Stepwise substitutions in a minibinder against an XRE family regulator

The target was a bacterial transcriptional regulator of the XRE family.

Target sequence: MDTSPTRDTGAHLAHNVKQLREARGMSQAQIAKLAGIPRPTWSTLERGDGNPTLSVLLRAAAALQVSLEELVAPPRAAARVYRKGSLTVRRRGRVTVENLLPDPVPGLQLERMHFAPGAGMSGVPHTAGTREYLCCMQGEVQLSAAGDSWTLSEGDVVVFRGDQKHGYRNPGAQPSLAFSVVVLAPG

Starting binder sequence: DDFDDDFSDDDSDEFIERVRGLLWLAKLLYEDVKKKGNEFSPEFLAAVDELIKAIRRLARDNGGFDNPLFDKLFSKFLKLAKEILS

Predicted structure:
């Protein structure tokens, strides 16, 4: 009976061994030599066939410089779907702002903004050196910054300094949708 | 797939996966010990059996979500595992 790879610790092991070897830039032959096991034995680890002996696993973990727990754990980069409506939403008048980062990422903000016709909101000035990318995905979005304004149509991107007073508005008669990426200067 | 159907973002689901991984490793230890037969003392064999029972209890107790107990069992596993590596 076929089992799902996500339920099989052996499948996690195979994935992790391959990923860790590739991250080190080593061939199967090179890492097998470092681990002191035959290259065909290493190849079997990466295929996920059968159960390896514990001796083989201990040698592989040592060569990869990780713990056995890390080696058999579900992959750290395992994808997770956050369904529509499960992320934090803020309302600013007739503008809806959804935070697309379910966990904080230092120096990064990613938001989806839905504007009713004619709706607008003020942006929050960020620290010096902040760069913001505004992408219009549907309808129109107008950026106002430093006394100037720019109207974006679908597919347009504007890059601006987010450390000054700025605002967003939907000047059109149709709903509009935009994404905002804010990158803080690393210093 | 049980993993995909039951997956959530709470720490309990991740903890259960860690316990499953440890149980899987402990079963490999048991199989390796069986293949070597009488090379190990009755006390060592009993320790391996007790470890597996303790891990199964942790898994049954609603995942336990007991990181200190998990860490203790994993350390015990490693100690026993290193004894089979000559």
């Amino acid at each position: 009976m076929d089992t799902s790879p996500t339920r099989d610790t052996g499948a996690h092991l195979a994935h992790n061994v391959k990923q860790l070897r590739e991250a080190r830039g080593m061939s199967q032959a090179q890492i097998a030599k470092l681990a002191g096991i035959p290259r065909p034995t290493w190849s079997t680890l990466e295929r996920g066939d059968g159960n390896p002996t514990l001796s083989v696993l201990l040698r592989a973990a040592a060569a990869l410089q990780v713990s056995l727990e890390e080696l058999v754990a579900p992959p750290r980069a395992a994808a997770r779907v956050y369904r529509k409506g499960s992320l934090t939403v803020r309302r600013r008048g007739r503008v809806t702002v959804e935070n697309l980062l379910p966990d904080p990422v230092p120096g990064l903000q990613l938001e989806r903004m839905h504007f009713a016709p004619g709706a607008g909101m003020s942006g929050v000035p960020h620290t010096a050196g902040t760069r913001e990318y505004l992408c219009c995905m549907q309808g129109e979005v107008q950026l106002s910054a430093a006394g100037d304004s720019w109207t974006l149509s679908e597919g347009d991107v504007v890059v601006f300094r987010g450390d000054q007073k700025h605002g967003y508005r939907n000047p059109g008669a149709q709903p509009s949708l935009a994404f905002s990426v804010v990158v803080l200067a690393p210093g | 797939d049980d993993f995909d159907d039951d997956f959530s973002d709470d720490d309990s689901d991740e903890f259960i996966e860690r316990v499953r991984g440890l149980l899987w490793l402990a079963k490999l230890l048991y199989e390796d010990v069986k293949k070597k037969g009488n090379e190990f003392s009755p006390e060592f064999l009993a320790a391996v059996d007790e470890l597996i029972k303790a891990i199964r209890r942790l898994a049954r107790d609603n995942g336990g979500f007991d990181n200190p107990l998990f860490d203790k069992l994993f350390s015990k596993f490693l100690k026993l595992a290193k004894e089979i590596l000559s």

Every structure and every effect on binding described here is a computed estimate, and none was measured.

Step 1 made the binder substitutions E17H and L28E in helix 1, where Glu17 had rested on target Pro74 and Leu28 on target Asn51. The result was a large predicted loss. The variant could not be placed reliably on the target, so no contacts explained it, though a charge replacing an interface leucine may have been costly to bury.

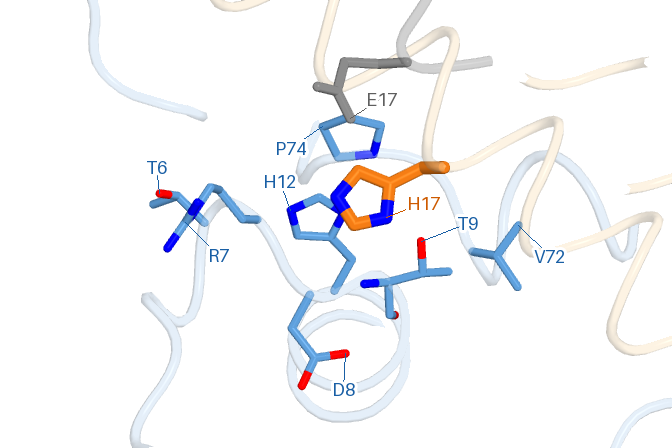
E17H laid onto the earlier pose, with the old side chain gray, the new one orange and target residues, including His12 and Pro74, blue. Throughout, dashed lines are the polar contacts of just the one model drawn; some don't hold up in repeat predictions, and the text doesn't count them.

Step 2 combined E17Y, L25V and L85D. On the target, Glu17 had touched Pro74, Leu25 had touched Val72, and Leu85, in binder helix 3, had met Ser55 and Leu58. The variant underperformed the starting design in silico. Tyr17 added target His12, Val25 switched to target Leu68, and Asp85 hydrogen-bonded to target Ser55 but left Leu58. The lost nonpolar packing plausibly outweighed the additions.

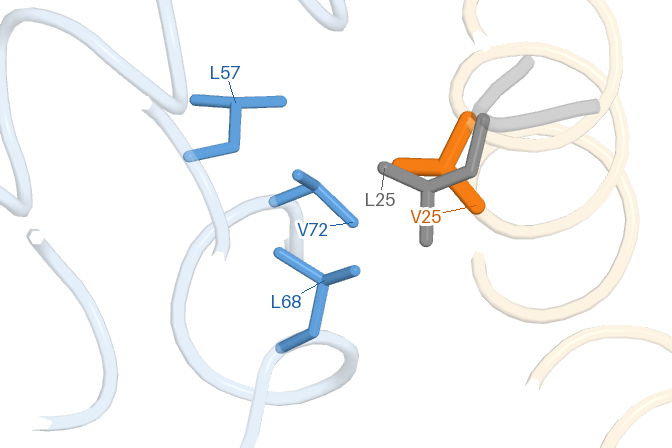
L25V with target Leu57, Leu68 and Val72.

Step 3 tried D6P and W24Y. Binder Asp6 lay in a loop without a steady partner, while Trp24 in helix 1 covered target Thr9, Leu13, Pro52, Leu57 and Val72. The pair was computed to be favorable and became the running best. Tyr24 kept target Thr9, Leu13 and Val72 and added Gly10, while Pro6 made no lasting contact. The smaller aromatic ring may have fitted better, although the proline could also have contributed.

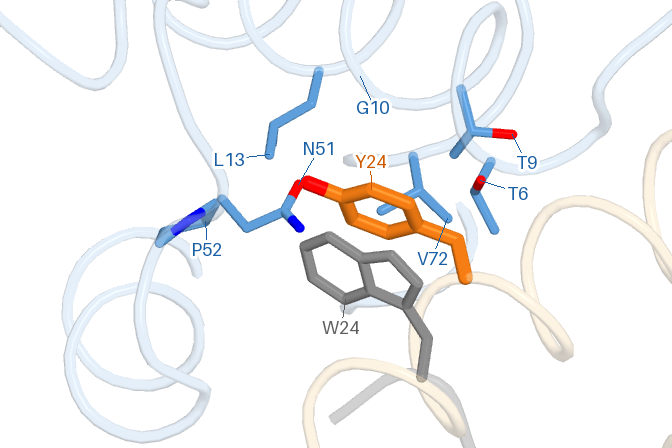
W24Y with target Thr9, Gly10, Leu13, Pro52 and Val72.

Step 4 introduced R20H and F77I. Arg20 in binder helix 1 had grazed target Thr9, and Phe77 in helix 3 had lain against target Leu54 and Leu68. This brought a predicted loss against the running best. The binder shifted, His20 met target Pro5, and Ile77 found no steady partner, suggesting that isoleucine lacked the ring's reach.

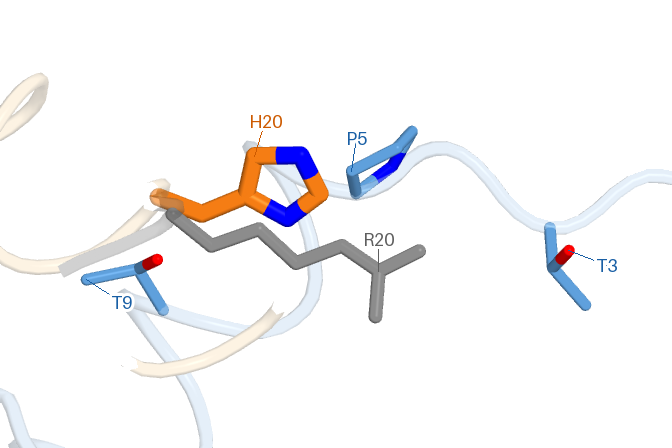
R20H with target Thr3, Pro5 and Thr9.

Step 5 made D32Y, F77I and A81L. All three original residues had touched target Leu54, with Asp32 also hydrogen-bonding to its backbone and contacting target Thr53. The combination was computed to be unfavorable. In a shifted pose, Tyr32 still touched target Leu54 but lacked the hydrogen bond, and Ile77 again lost contact. Leu81 reached target Leu58, apparently without making up the difference.

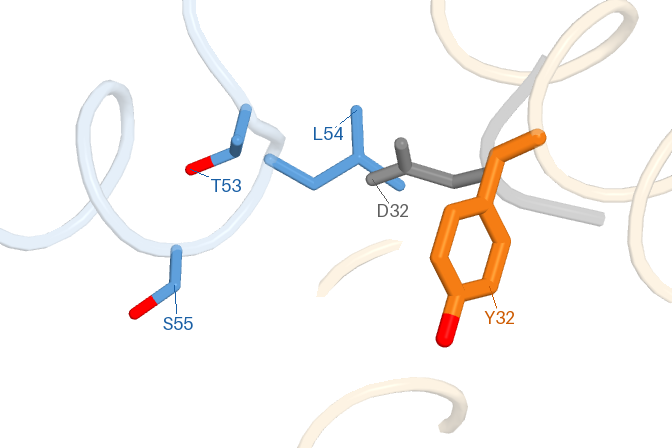
D32Y with target Thr53, Leu54 and Ser55.

Step 6 brought together G21A, Y24I and F77Y. Binder Gly21 had brushed target Thr9 and Val72, beside the patch under Tyr24, and Phe77 had contacted target Leu54 and Leu68. A large predicted loss followed, with no dependable pose. Crowding at position 21, removal of the ring at 24 and a buried hydroxyl at 77 were all possible causes.

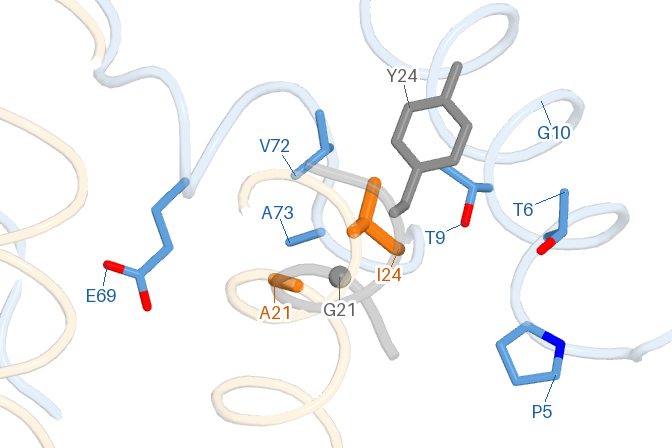
Y24I and G21A with target Thr6, Thr9, Gly10 and Val72.

Step 7 tested E17Q, D32E and F74M. Glu17 had touched target Pro74, Asp32 target Thr53 and Leu54, and Phe74 in helix 3 target Glu69. The variant outperformed the running best in silico, and all three substitutions were carried forward. Gln17 and Met74 kept those partners, while Glu32 hydrogen-bonded to the backbone of target Leu54 and Ser55 and to the Ser55 side chain. Exposed backbone amides at the start of a helix suit a carboxylate, and glutamate probably reached them better, though its effect was not isolated.

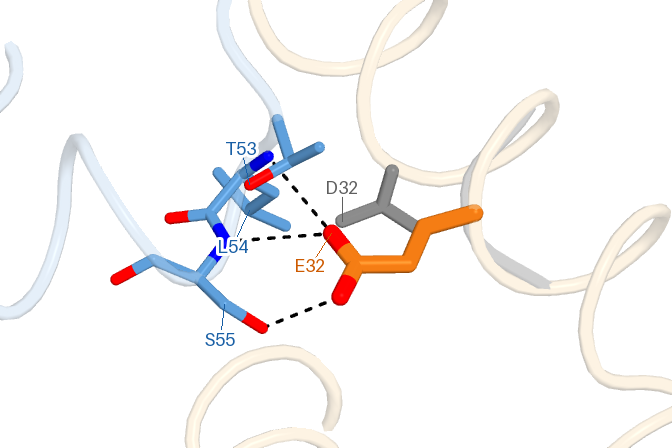
D32E with target Thr53, Leu54 and Ser55, the old binder laid onto the new pose.

Step 8 made R18A, R20H and L25F. Arg18 in binder helix 1 had formed a salt bridge with target Glu69, hydrogen-bonded to target Tyr82 and lain close to target Arg80. Arg20 had skimmed target Thr9, and Leu25 had sat on target Val72. The set was computed to be strongly unfavorable. No trustworthy pose emerged, so a missing salt bridge and an oversized ring at 25 remained only suspects.

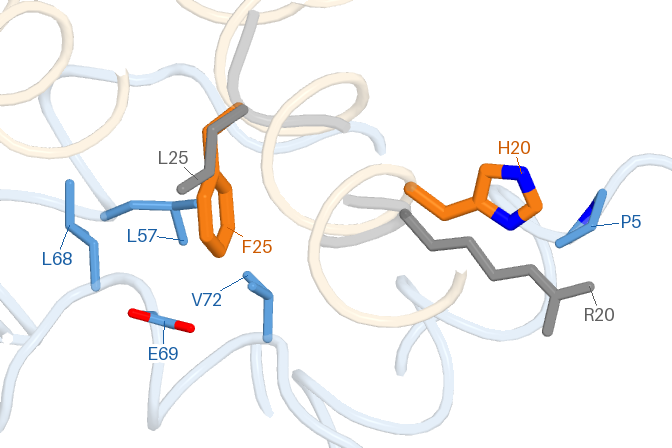
L25F and R20H laid onto the earlier pose, with target Pro5, Leu68, Glu69 and Val72.

Step 9 combined E14Q, R18L and L85E. Binder Glu14 had lightly touched target Ala78 and Ala79, Arg18 had paired with target Glu69, and Leu85 had covered target Ser55 and Leu58. The variant underperformed by a wide margin in silico. Gln14 met target Pro104 and Glu85 formed a salt bridge with target Arg59, but Leu18 had no steady contact, the binder moved, and Glu32 lost its bonds to the target backbone. The new charge pair seemingly could not replace the old polar anchors.

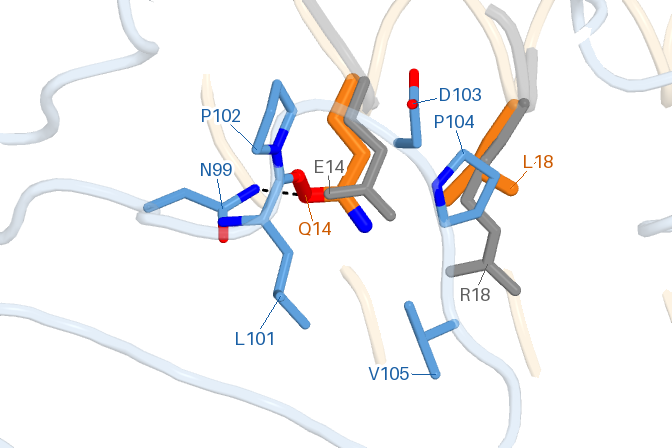
E14Q and R18L with target Leu101, Asp103 and Pro104, the old binder laid onto the new pose.

Step 10 tried Q17M, E32D and F77L. Gln17 had rested on target Pro74, Glu32 had bonded to target Leu54 and Ser55, and Phe77 had touched that same leucine. The outcome was a predicted loss. Met17 kept its partner, but Asp32 lacked the bonds to target Ser55 and Leu77 fell out of contact. Both changes fitted the idea that reach mattered at these positions.

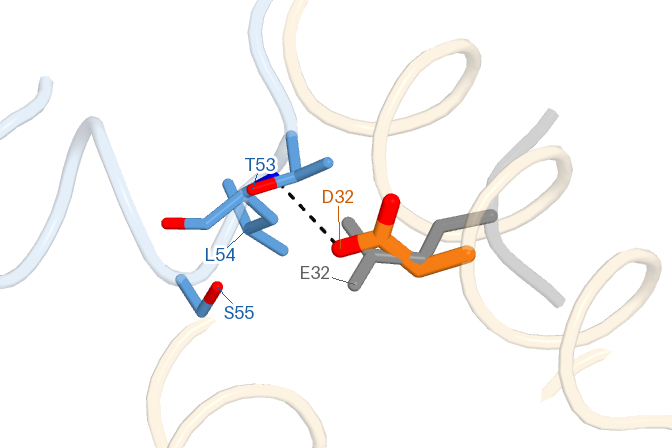
E32D with target Thr53, Leu54 and Ser55.

Step 11 introduced D9N, L25I and A81M. Binder loop residue Asp9 had no steady partner, Leu25 had contacted target Val72, and Ala81 had just reached target Leu54 and Leu58. The predicted loss was large. Ile25 added target Leu68 and Met81 pressed against target Leu54, Leu58 and Leu68, yet the pose moved and Glu32 lost its backbone hydrogen bonds. Extra bulk or altered branching may have pushed the binder out of register.

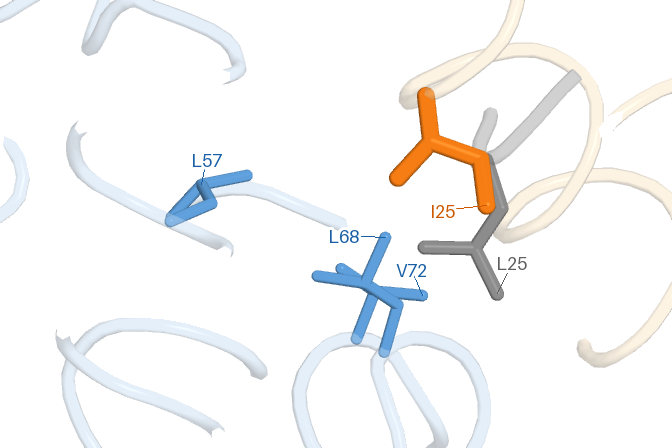
L25I with target Leu57, Leu68 and Val72.

Step 12 made D5T, R20M and L29F. Asp5 in the binder loop had touched target Pro5, Arg20 had grazed target Thr9, and Leu29 in helix 1 had leaned on target Leu54. Predicted binding was essentially unchanged, and the running best stayed. Met20 picked up target Pro5 as Thr5 let go, Phe29 kept target Leu54, and binder Ile84 gained target Leu54 and Ser55. Losses elsewhere, including a hydrogen bond from binder Asn67 to target Arg80, perhaps offset this.

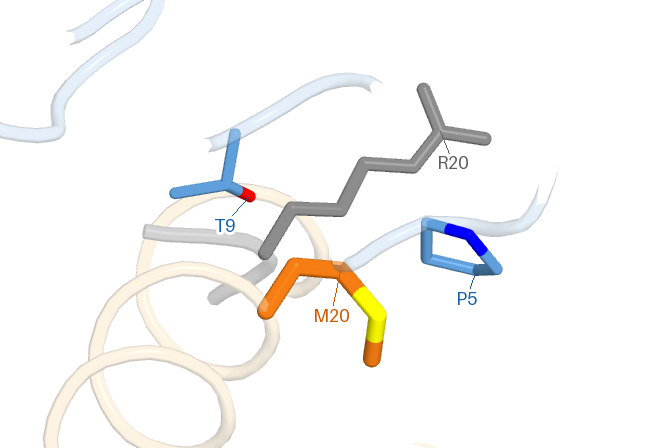
R20M with target Pro5 and Thr9.

Step 13 paired D5L with L85Q, replacing residues that had touched target Pro5 and target Ser55 and Leu58, respectively. This was computed to be unfavorable. Neither new side chain held a contact, and in the altered pose binder Tyr24 slipped off target Gly10 and Leu13. Leu85 may have helped seat the whole binder.

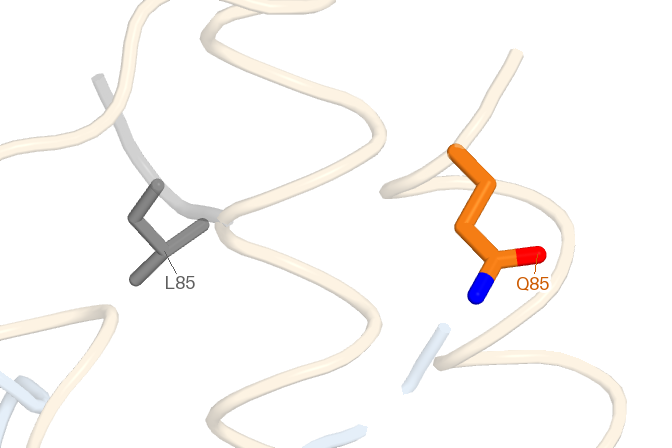
L85Q, with the old binder laid onto the new pose.

Step 14 tested D5T, E14Y and Y24R. Asp5 had met target Pro5, Glu14 had brushed target Ala78 and Ala79, and Tyr24 had spanned target Thr6, Thr9, Gly10, Leu13 and Val72. In silico, the variant badly underperformed. Tyr14 found target Pro74, Arg76 and Asp103, but Arg24 retained only target Thr9, and the displaced binder lost its salt bridge to target Glu69. A flexible, charged side chain probably suited this partly nonpolar patch poorly.

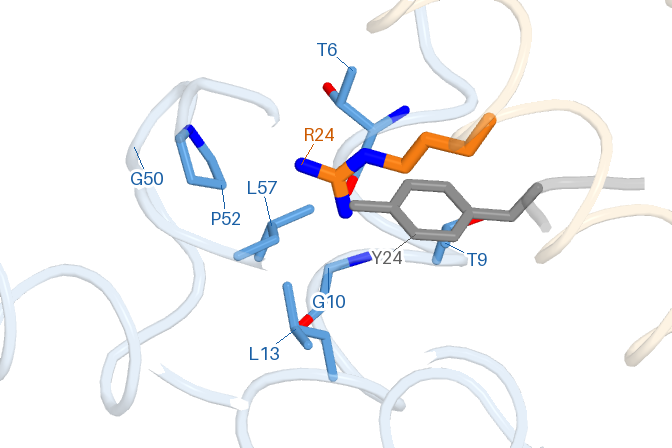
Y24R with target Thr6, Thr9, Gly10 and Leu13.

Step 15 combined Q17L, L29P and L85F. Gln17 had contacted target Pro74, Leu29 target Leu54, and Leu85 target Ser55 and Leu58. A large predicted loss resulted, without a reliable pose to interpret. Proline inside helix 1 was a likely cause because it disrupts helical hydrogen bonding, but the other substitutions could not be cleared.

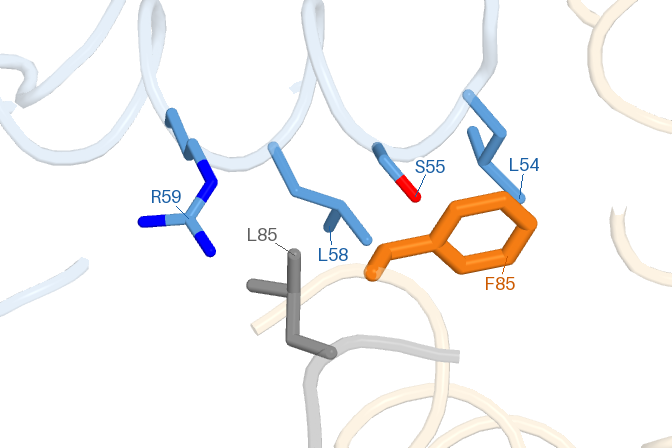
L85F laid onto the earlier pose, with target Leu54, Ser55, Leu58 and Arg59.

Step 16 made L29F, K36R and P68A. Leu29 had lain on target Leu54, Lys36 in helix 1 had skimmed target Ser55, and binder Pro68 in helix 3 had no steady partner. The set gave a predicted gain and became the running best. The new residues kept the same contacts, while binder Glu32 added target Thr53 and Ile84 added target Leu54 and Ser55. Those additions had also accompanied L29F in step 12 without a net benefit, so contacts alone did not explain the gain. Replacing proline may have steadied helix 3.

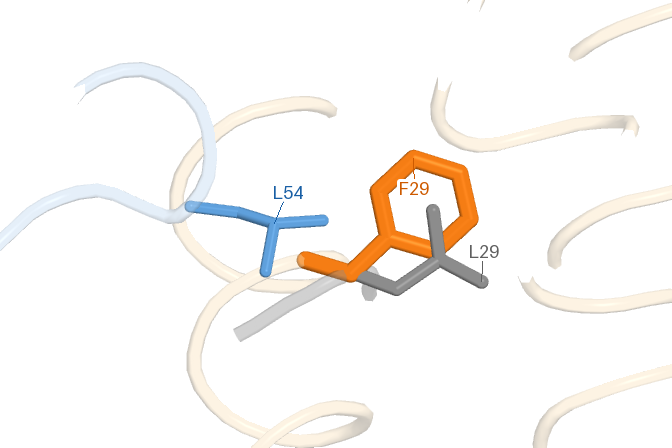
L29F with target Leu54.

That design was the best overall and far outperformed the start in silico, carrying D6P, E17Q, W24Y, L29F, D32E, K36R, P68A and F74M.

Final binder sequence: DDFDDPFSDDDSDEFIQRVRGLLYLAKLFYEEVKKRGNEFSPEFLAAVDELIKAIRRLARDNGGFDNALFDKLMSKFLKLAKEILS

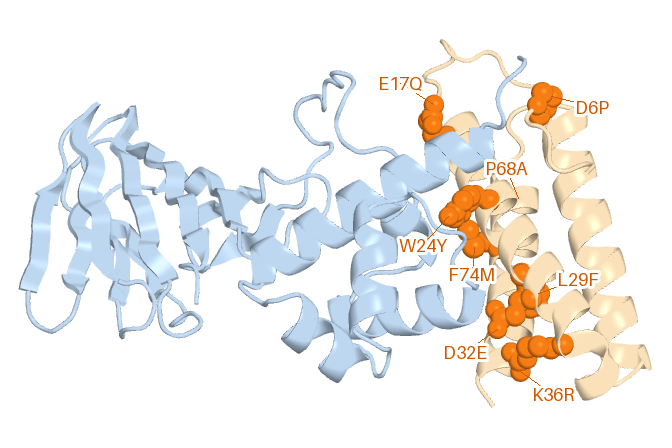
The final complex, with the target pale blue, the binder pale orange and side chains that differ from the start as orange spheres.

Since substitutions always came in groups, the preferences at single positions were inferences. In binder helix 1, the predictions favored arginine at 18 to pair with target Glu69, tyrosine at 24 over target Thr9, Gly10, Leu13 and Val72, and glutamate at 32 to cap the target helix at Leu54 and Ser55. Between these, they favored leucines at 25 and 28 and phenylalanine or leucine at 29, facing target Leu54, Leu57, Leu68 and Val72. In helix 3, they favored phenylalanine at 77 to reach target Leu54 and leucine at 85 against target Ser55 and Leu58.

The predictions argued against removing Arg18, losing the ring at 24 or 77, enlarging Ala81, making position 85 polar, charging position 28 or putting proline into helix 1. Added contacts elsewhere did not rescue designs that had lost the salt bridge or the helix-capping hydrogen bonds.